Researcher: The site on small ribosomal subunit protein bS6 mixes greasy side chains with charges and exposed backbone, across strands and loops. How does a small helical binder cover the former while satisfying the latter?

The target is: MTTKYEITYIIKPDVDDEAKKAIIDKYTKVIADNGGEMVEAKDWGKRRFAYEIEKYREGSYYIMTFTAEDAAAVNEFARLSKIDDSVLRSMTVKLDK

The starting binder is: SEEAENERVANDIVNFLHPYFPKFSPKTLFNIALAFARKYRKKGLSTQEIGQLVIEYLRRLAQ

Structure prediction before any mutation:
Amino acid sequence: MTTKYEITYIIKPDVDDEAKKAIIDKYTKVIADNGGEMVEAKDWGKRRFAYEIEKYREGSYYIMTFTAEDAAAVNEFARLSKIDDSVLRSMTVKLDK
Amino acid sequence: SEEAENERVANDIVNFLHPYFPKFSPKTLFNIALAFARKYRKKGLSTQEIGQLVIEYLRRLAQ
Repeated sequence: MTTKYEITYIIKPDVDDEAKKAIIDKYTKVIADNGGEMVEAKDWGKRRFAYEIEKYREGSYYIMTFTAEDAAAVNEFARLSKIDDSVLRSMTVKLDK
Repeated sequence: SEEAENERVANDIVNFLHPYFPKFSPKTLFNIALAFARKYRKKGLSTQEIGQLVIEYLRRLAQ
């Protein structure tokens, strides 16, 4: 059963452009290596938060939309992003097929 | 406290969902997300699972 997922994650605003690109490339590869097939990726850029996160008032939003046969890519993303100091928050949602 | 945790969950959800639903104010989204957090955290649902329920609800309202 193929499921469509959307992962939105927020990168700290003080991460420079080279580091931001490396983070984006890292998680794009994590999805691909774990059975995800990327459908769409959006760089929403730096945005102000409605509510402060860890004393930050803004962060860089990146959105990955992909399909997968199981939760492996979602789970590996969650594991790695939680220990990644540059990722403030993330949210994964299942989309309707 | 439990309510402080409910509010923390709601804040996280609003930050993710507001860009998708810019026509809803952050206060409106917060009140909706808080209601879901109050109901579903006690049932053991994670922030991710509660966020899923909130986005499904909001998509229905946006139609």

Modeller: Its first helix lies against the target's strands and the loop bearing Y51, its second meets that loop, and its third follows target residues S90 to K94. All structures and outcomes here are computational predictions, assessed at the interface, and none is a measurement. Each variant is compared with the reference, the best design so far.

Researcher: Binder R59, in the third helix, only grazes target L95. What does R59→K do?

Modeller: Predicted binding is about the same, so arginine stays. Lysine finds no steady contact, and there is probably little to lose.

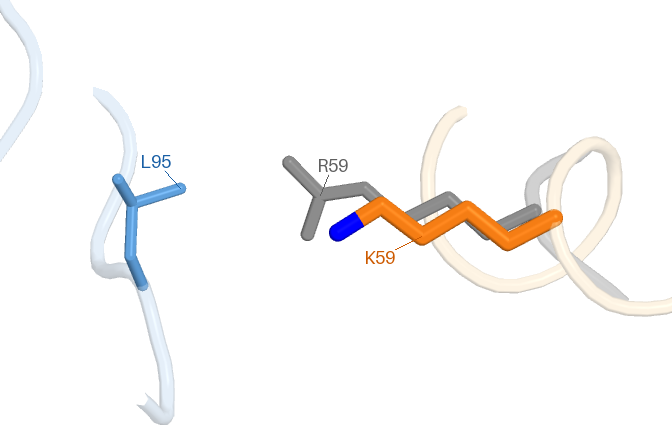
R59→K beside target L95, with the old side chain gray, the new one orange and target residues blue. Only one of the repeated predictions is pictured each time, with dashes for its possible hydrogen bonds; the text goes by what most predictions agree on, which may be fewer bonds.

Researcher: In the first helix, F16 rests against target T8, I10, R89, S90 and M91. What about F16→M?

Modeller: The modelled interface holds level, and the reference keeps phenylalanine. Methionine reaches the same residues except R89, suggesting that a flexible hydrophobic chain can stand in for the ring.

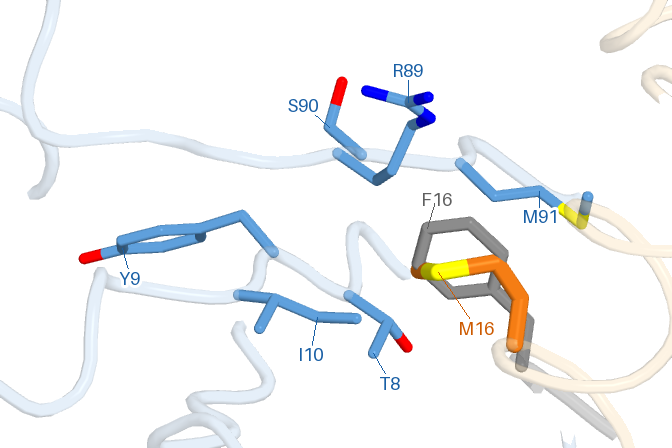
F16→M among target T8, Y9, I10, R89, S90 and M91.

Researcher: And F16→N, on that same patch?

Modeller: Predicted affinity falls. The variant cannot be placed reliably, so its contacts are unknown, but asparagine is probably too small and polar to cover target I10 and M91.

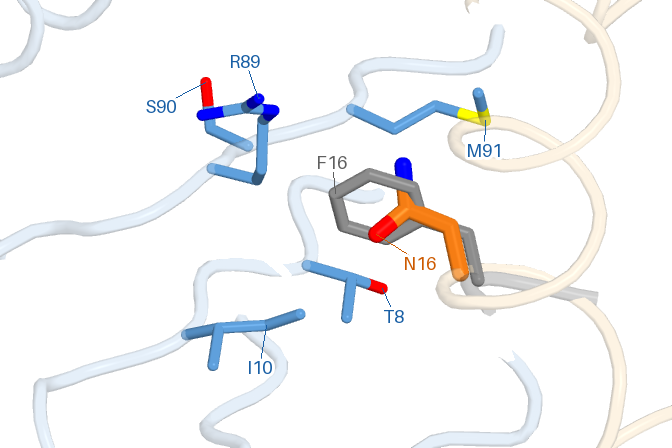
F16→N, overlaid on the reference pose, with target T8, I10, R89, S90 and M91.

Researcher: I55, in the third helix, just brushes target V93. How does I55→F fare?

Modeller: Predicted binding is stronger, and this variant becomes the reference. Phenylalanine lies against both V93 and L95 of the target, apparently spanning a hydrophobic surface that isoleucine hardly reaches.

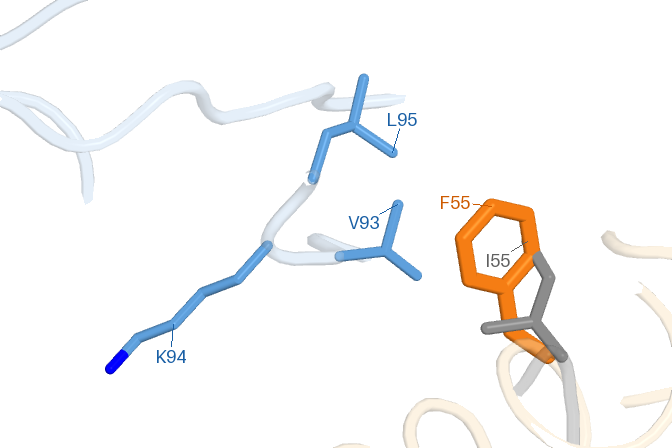
I55→F near target V93, K94 and L95.

Researcher: Nearby, binder Q52 leans on target V93 and K94 and hydrogen-bonds to the K94 backbone. What follows from Q52→T?

Modeller: The modelled interface deteriorates. Threonine only skims target T92 and V93, and binder F55 loses target L95. The shorter side chain seems unable to reach the backbone partner.

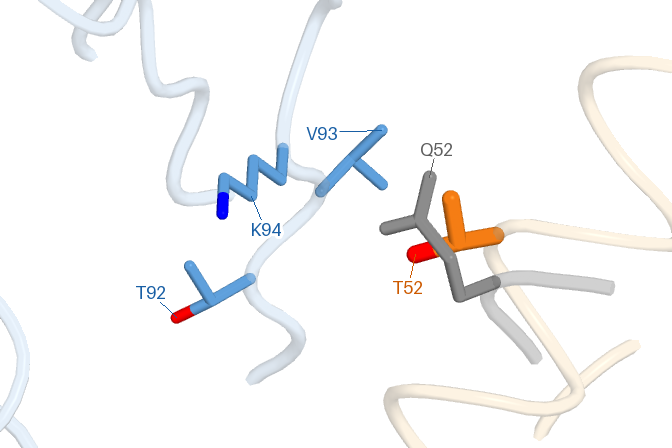
Q52→T alongside target T92, V93 and K94.

Researcher: Back at binder F16, over target I10 and M91, what happens with F16→K?

Modeller: Predicted binding is far weaker. No trustworthy pose emerges, though a likely cause is the cost of burying a charge on a largely nonpolar patch, beside the target's positive R89.

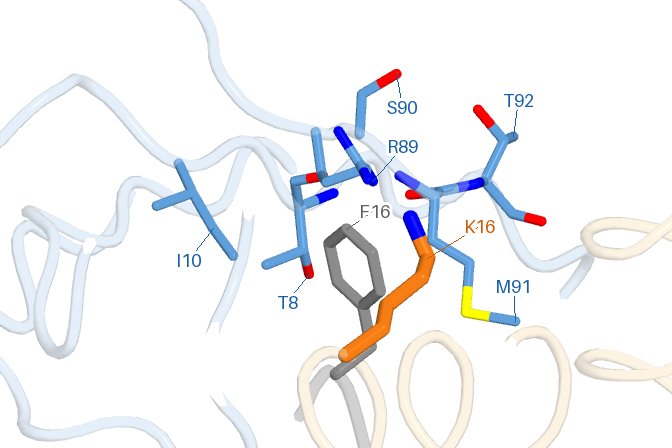
F16→K, superimposed on the reference pose, with target T8, I10 and R89 through T92.

Researcher: Q52→E keeps the shape of the glutamine that bonds to the target's K94 backbone. What is the result?

Modeller: Predicted affinity drops, so glutamine stays. The pose is too uncertain to give contacts. Charged glutamate cannot donate a hydrogen bond to a backbone carbonyl, so this position may need the amide as well as the length.

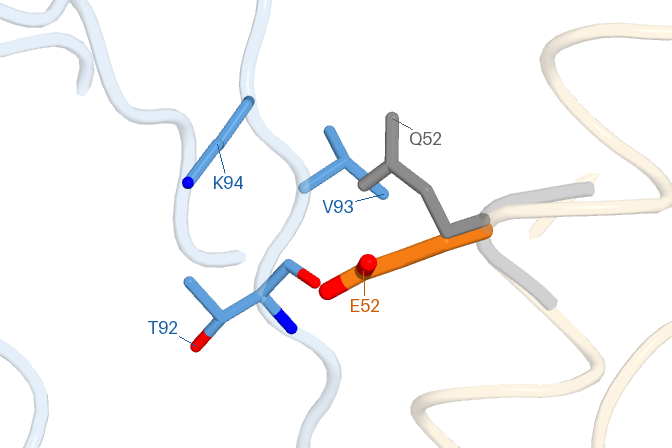
Q52→E with target T92, V93 and K94.

Researcher: V14, in the first helix, sits against target Y51. What does V14→Y bring?

Modeller: Weaker predicted binding. Tyrosine meets target A50 instead, while binder N15 loses its packing against Y51 and binder P26 loses A50. The bulky ring probably disturbs its neighbours' fit around the loop.

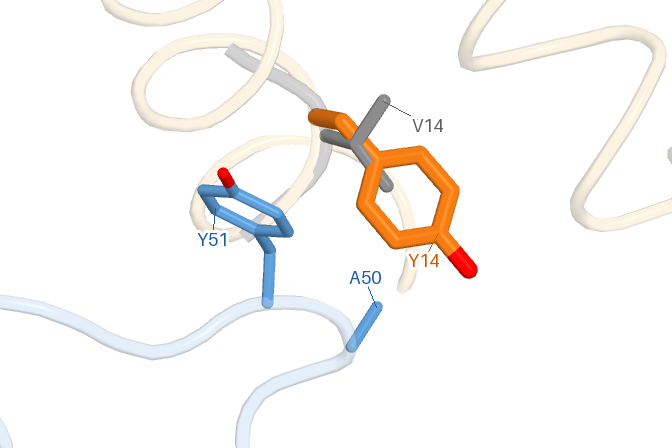
V14→Y next to target A50 and Y51.

Researcher: A turn away, binder N11 also lies against target Y51. How about N11→G?

Modeller: Predicted affinity rises sharply, and the swap joins F55 in the reference. Glycine hardly touches Y51, binder R8 comes near the like-charged target R89, and binder Y20 loses its hydrogen bond to target T8. These contacts do not explain the gain. Removing the side chain might ease crowding at the loop.

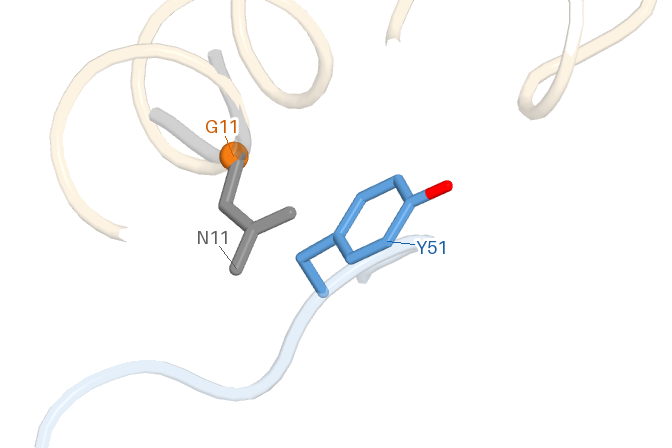
N11→G beside target Y51.

Researcher: T47, in the third helix, makes glancing contact with target M91. What comes of T47→W?

Modeller: The modelled interface deteriorates badly. Tryptophan and binder L17 both settle against M91, and binder Y20 regains its bond to target T8, but binder Q48 loses its packing against target T92. Perhaps the large ring shifts the helix along the strand, at a cost the added contacts cannot repay.

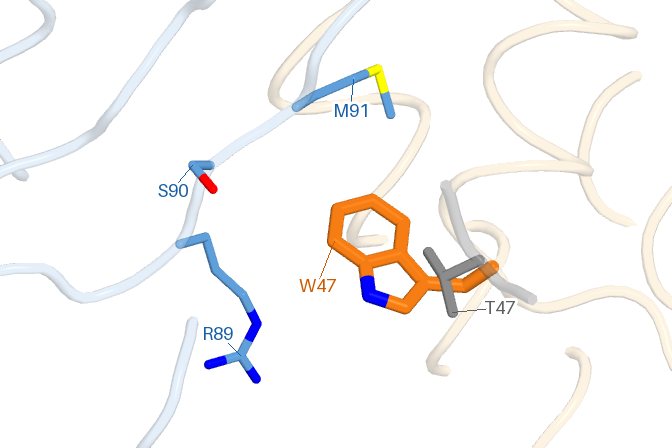
T47→W near target R89, S90 and M91.

Researcher: Binder F55 covers target V93 and L95. Where does F55→V leave things?

Modeller: Predicted binding is much weaker, so phenylalanine remains. Valine keeps V93 but misses L95, and binder Q48 no longer packs against target T92. Gains elsewhere, including binder P19 against target R47, evidently fail to compensate. As with isoleucine, short reach is the likely problem.

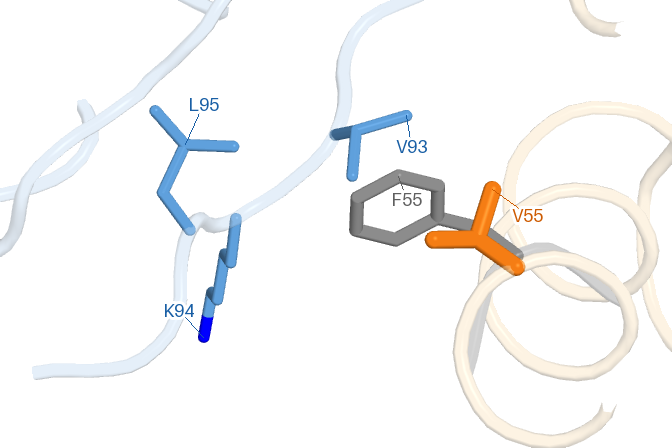
F55→V facing target V93, K94 and L95.

Researcher: Y20, in the first helix, touches target E6 and hydrogen-bonds to it. What about Y20→K?

Modeller: The modelled interface improves, and lysine is carried forward. It forms a salt bridge with E6 and a hydrogen bond to target T8. A flexible, positive side chain plausibly suits this acidic, polar spot better than a neutral ring.

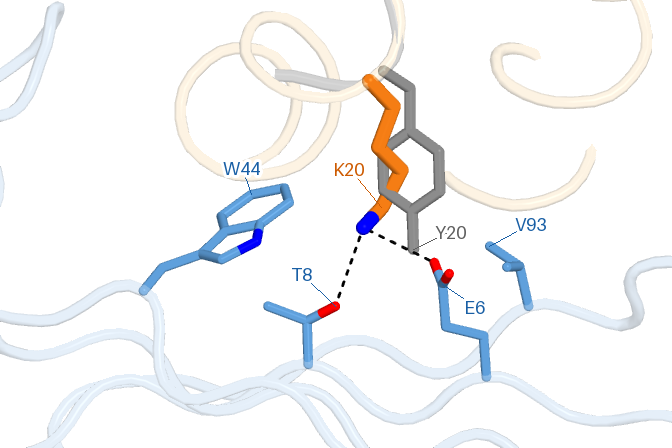
Y20→K among target E6, T8, W44 and V93.

Researcher: Binder I13, in the same helix, grazes target M91. Does I13→L matter?

Modeller: Predicted affinity is essentially unchanged, and isoleucine stays. Leucine touches M91 just as lightly, so branching seems unimportant here.

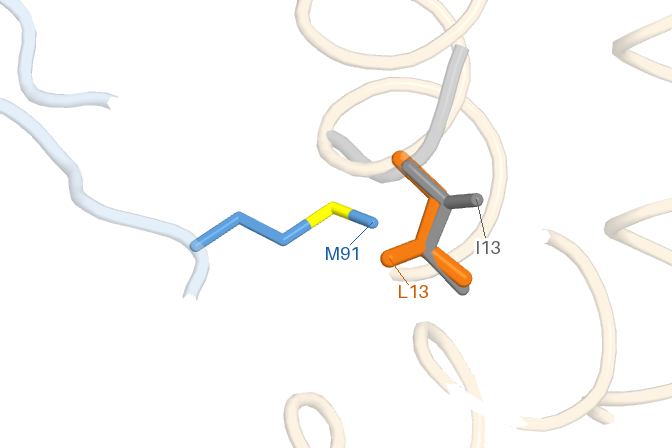
I13→L close to target M91.

Researcher: F36, in the second helix, has no stable contact with the target. What does F36→H do?

Modeller: Predicted binding stays level, leaving the reference as it is. Histidine makes no steady contact either, presumably because the position lies away from the interface.

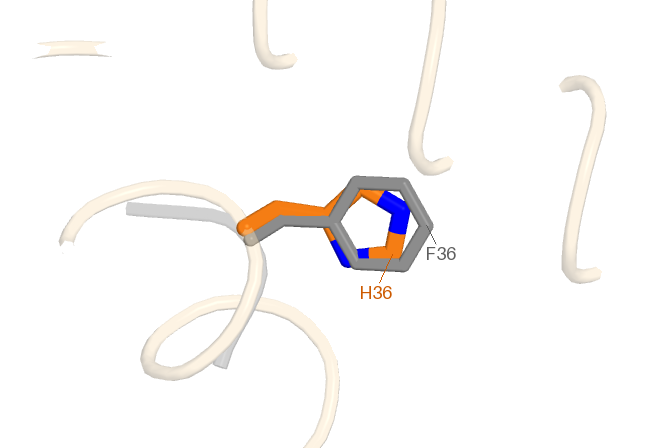
F36→H, with no target residue near enough to draw.

Researcher: E56, in the third helix, rests against target K97. And E56→D?

Modeller: The modelled interface is comparable, and glutamate is kept. The shorter aspartate lets go of K97, which suggests that this contact at the target's tail contributes little.

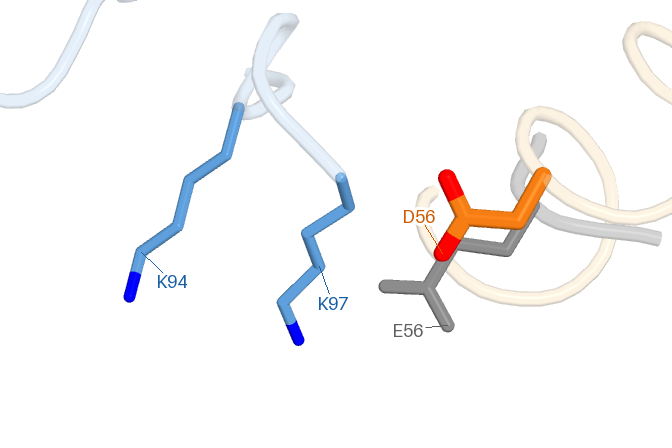
E56→D with target K94 and K97.

Researcher: Binder G51, also in the third helix, scarcely meets target M91. How does G51→N compare?

Modeller: Predicted affinity hardly moves, so glycine remains. Asparagine does press against M91, but a polar amide may gain little from a greasy partner.

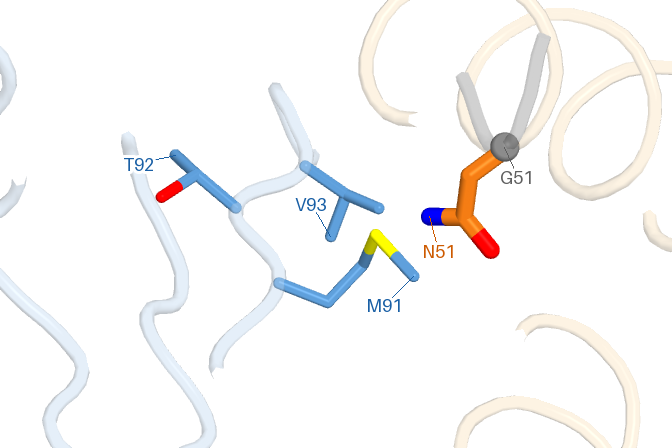
G51→N alongside target M91, T92 and V93.

Researcher: In the current reference, binder T47 has no consistent target partner. What happens with T47→E?

Modeller: Predicted binding is much the same, and threonine stays. Glutamate also remains clear of the target, so its charge is probably accommodated by water.

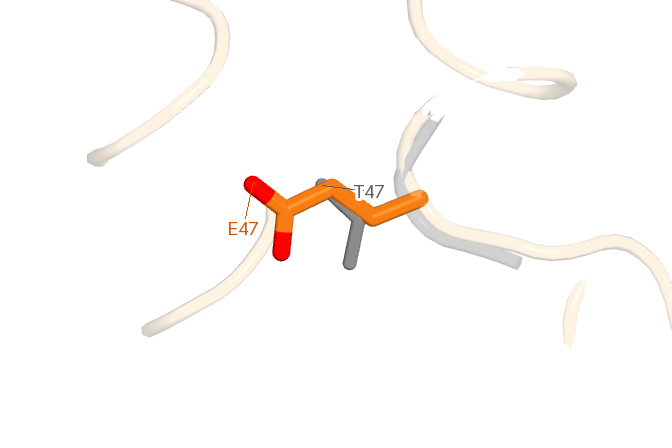
T47→E, with no target residue within drawing range.

Researcher: Which design ranks highest overall?

Modeller: The one combining N11→G, Y20→K and I55→F. Its predicted binding is far stronger than the starting binder's, and its interface is modelled with confidence.

Its sequence is: SEEAENERVAGDIVNFLHPKFPKFSPKTLFNIALAFARKYRKKGLSTQEIGQLVFEYLRRLAQ

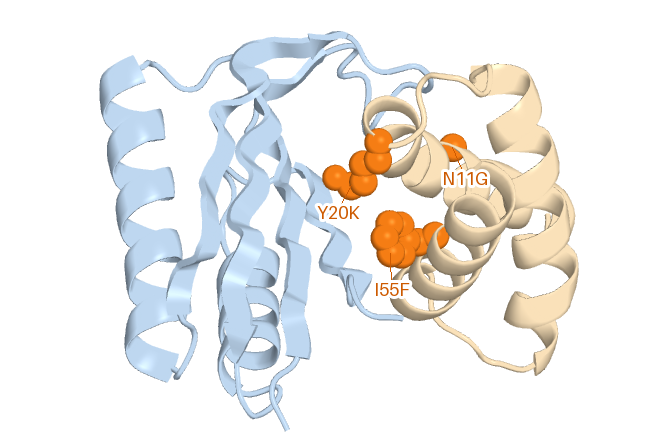
The whole final complex, with the target pale blue, the binder pale orange and side chains that differ from the start as orange spheres.

Researcher: What does this target want from a binder, then?

Modeller: The predictions favor hydrophobic cover on the strands, flanked by well-matched polar groups. Binder position 16 needs a sizeable nonpolar side chain, phenylalanine or methionine, over target I10 and M91. Position 55 does best with phenylalanine spanning target V93 and L95. Glutamine at 52 reaches the target's K94 backbone, and lysine at 20 pairs with target E6 and T8. Beside the target's Y51 loop, the smaller options are favored: glycine at 11 and valine at 14.

The final model also has binder D12 in a salt bridge with target R89, binder N15 bonded to the loop backbone, and binder Q48 and R59 bonded to backbone near the target's end, though no variant tests those bonds directly.

Researcher: And what should a design avoid?

Modeller: The predictions disfavor a small polar or positive residue at binder position 16, a shorter or acidic one at 52, a short branched one at 55, and bulky rings at 14 or 47. The swaps at 13, 36, 51, 56 and 59 leave predicted affinity about where it is. An added contact alone is a poor guide, since its value appears to depend on the chemical match and on whether neighbouring residues keep their fit.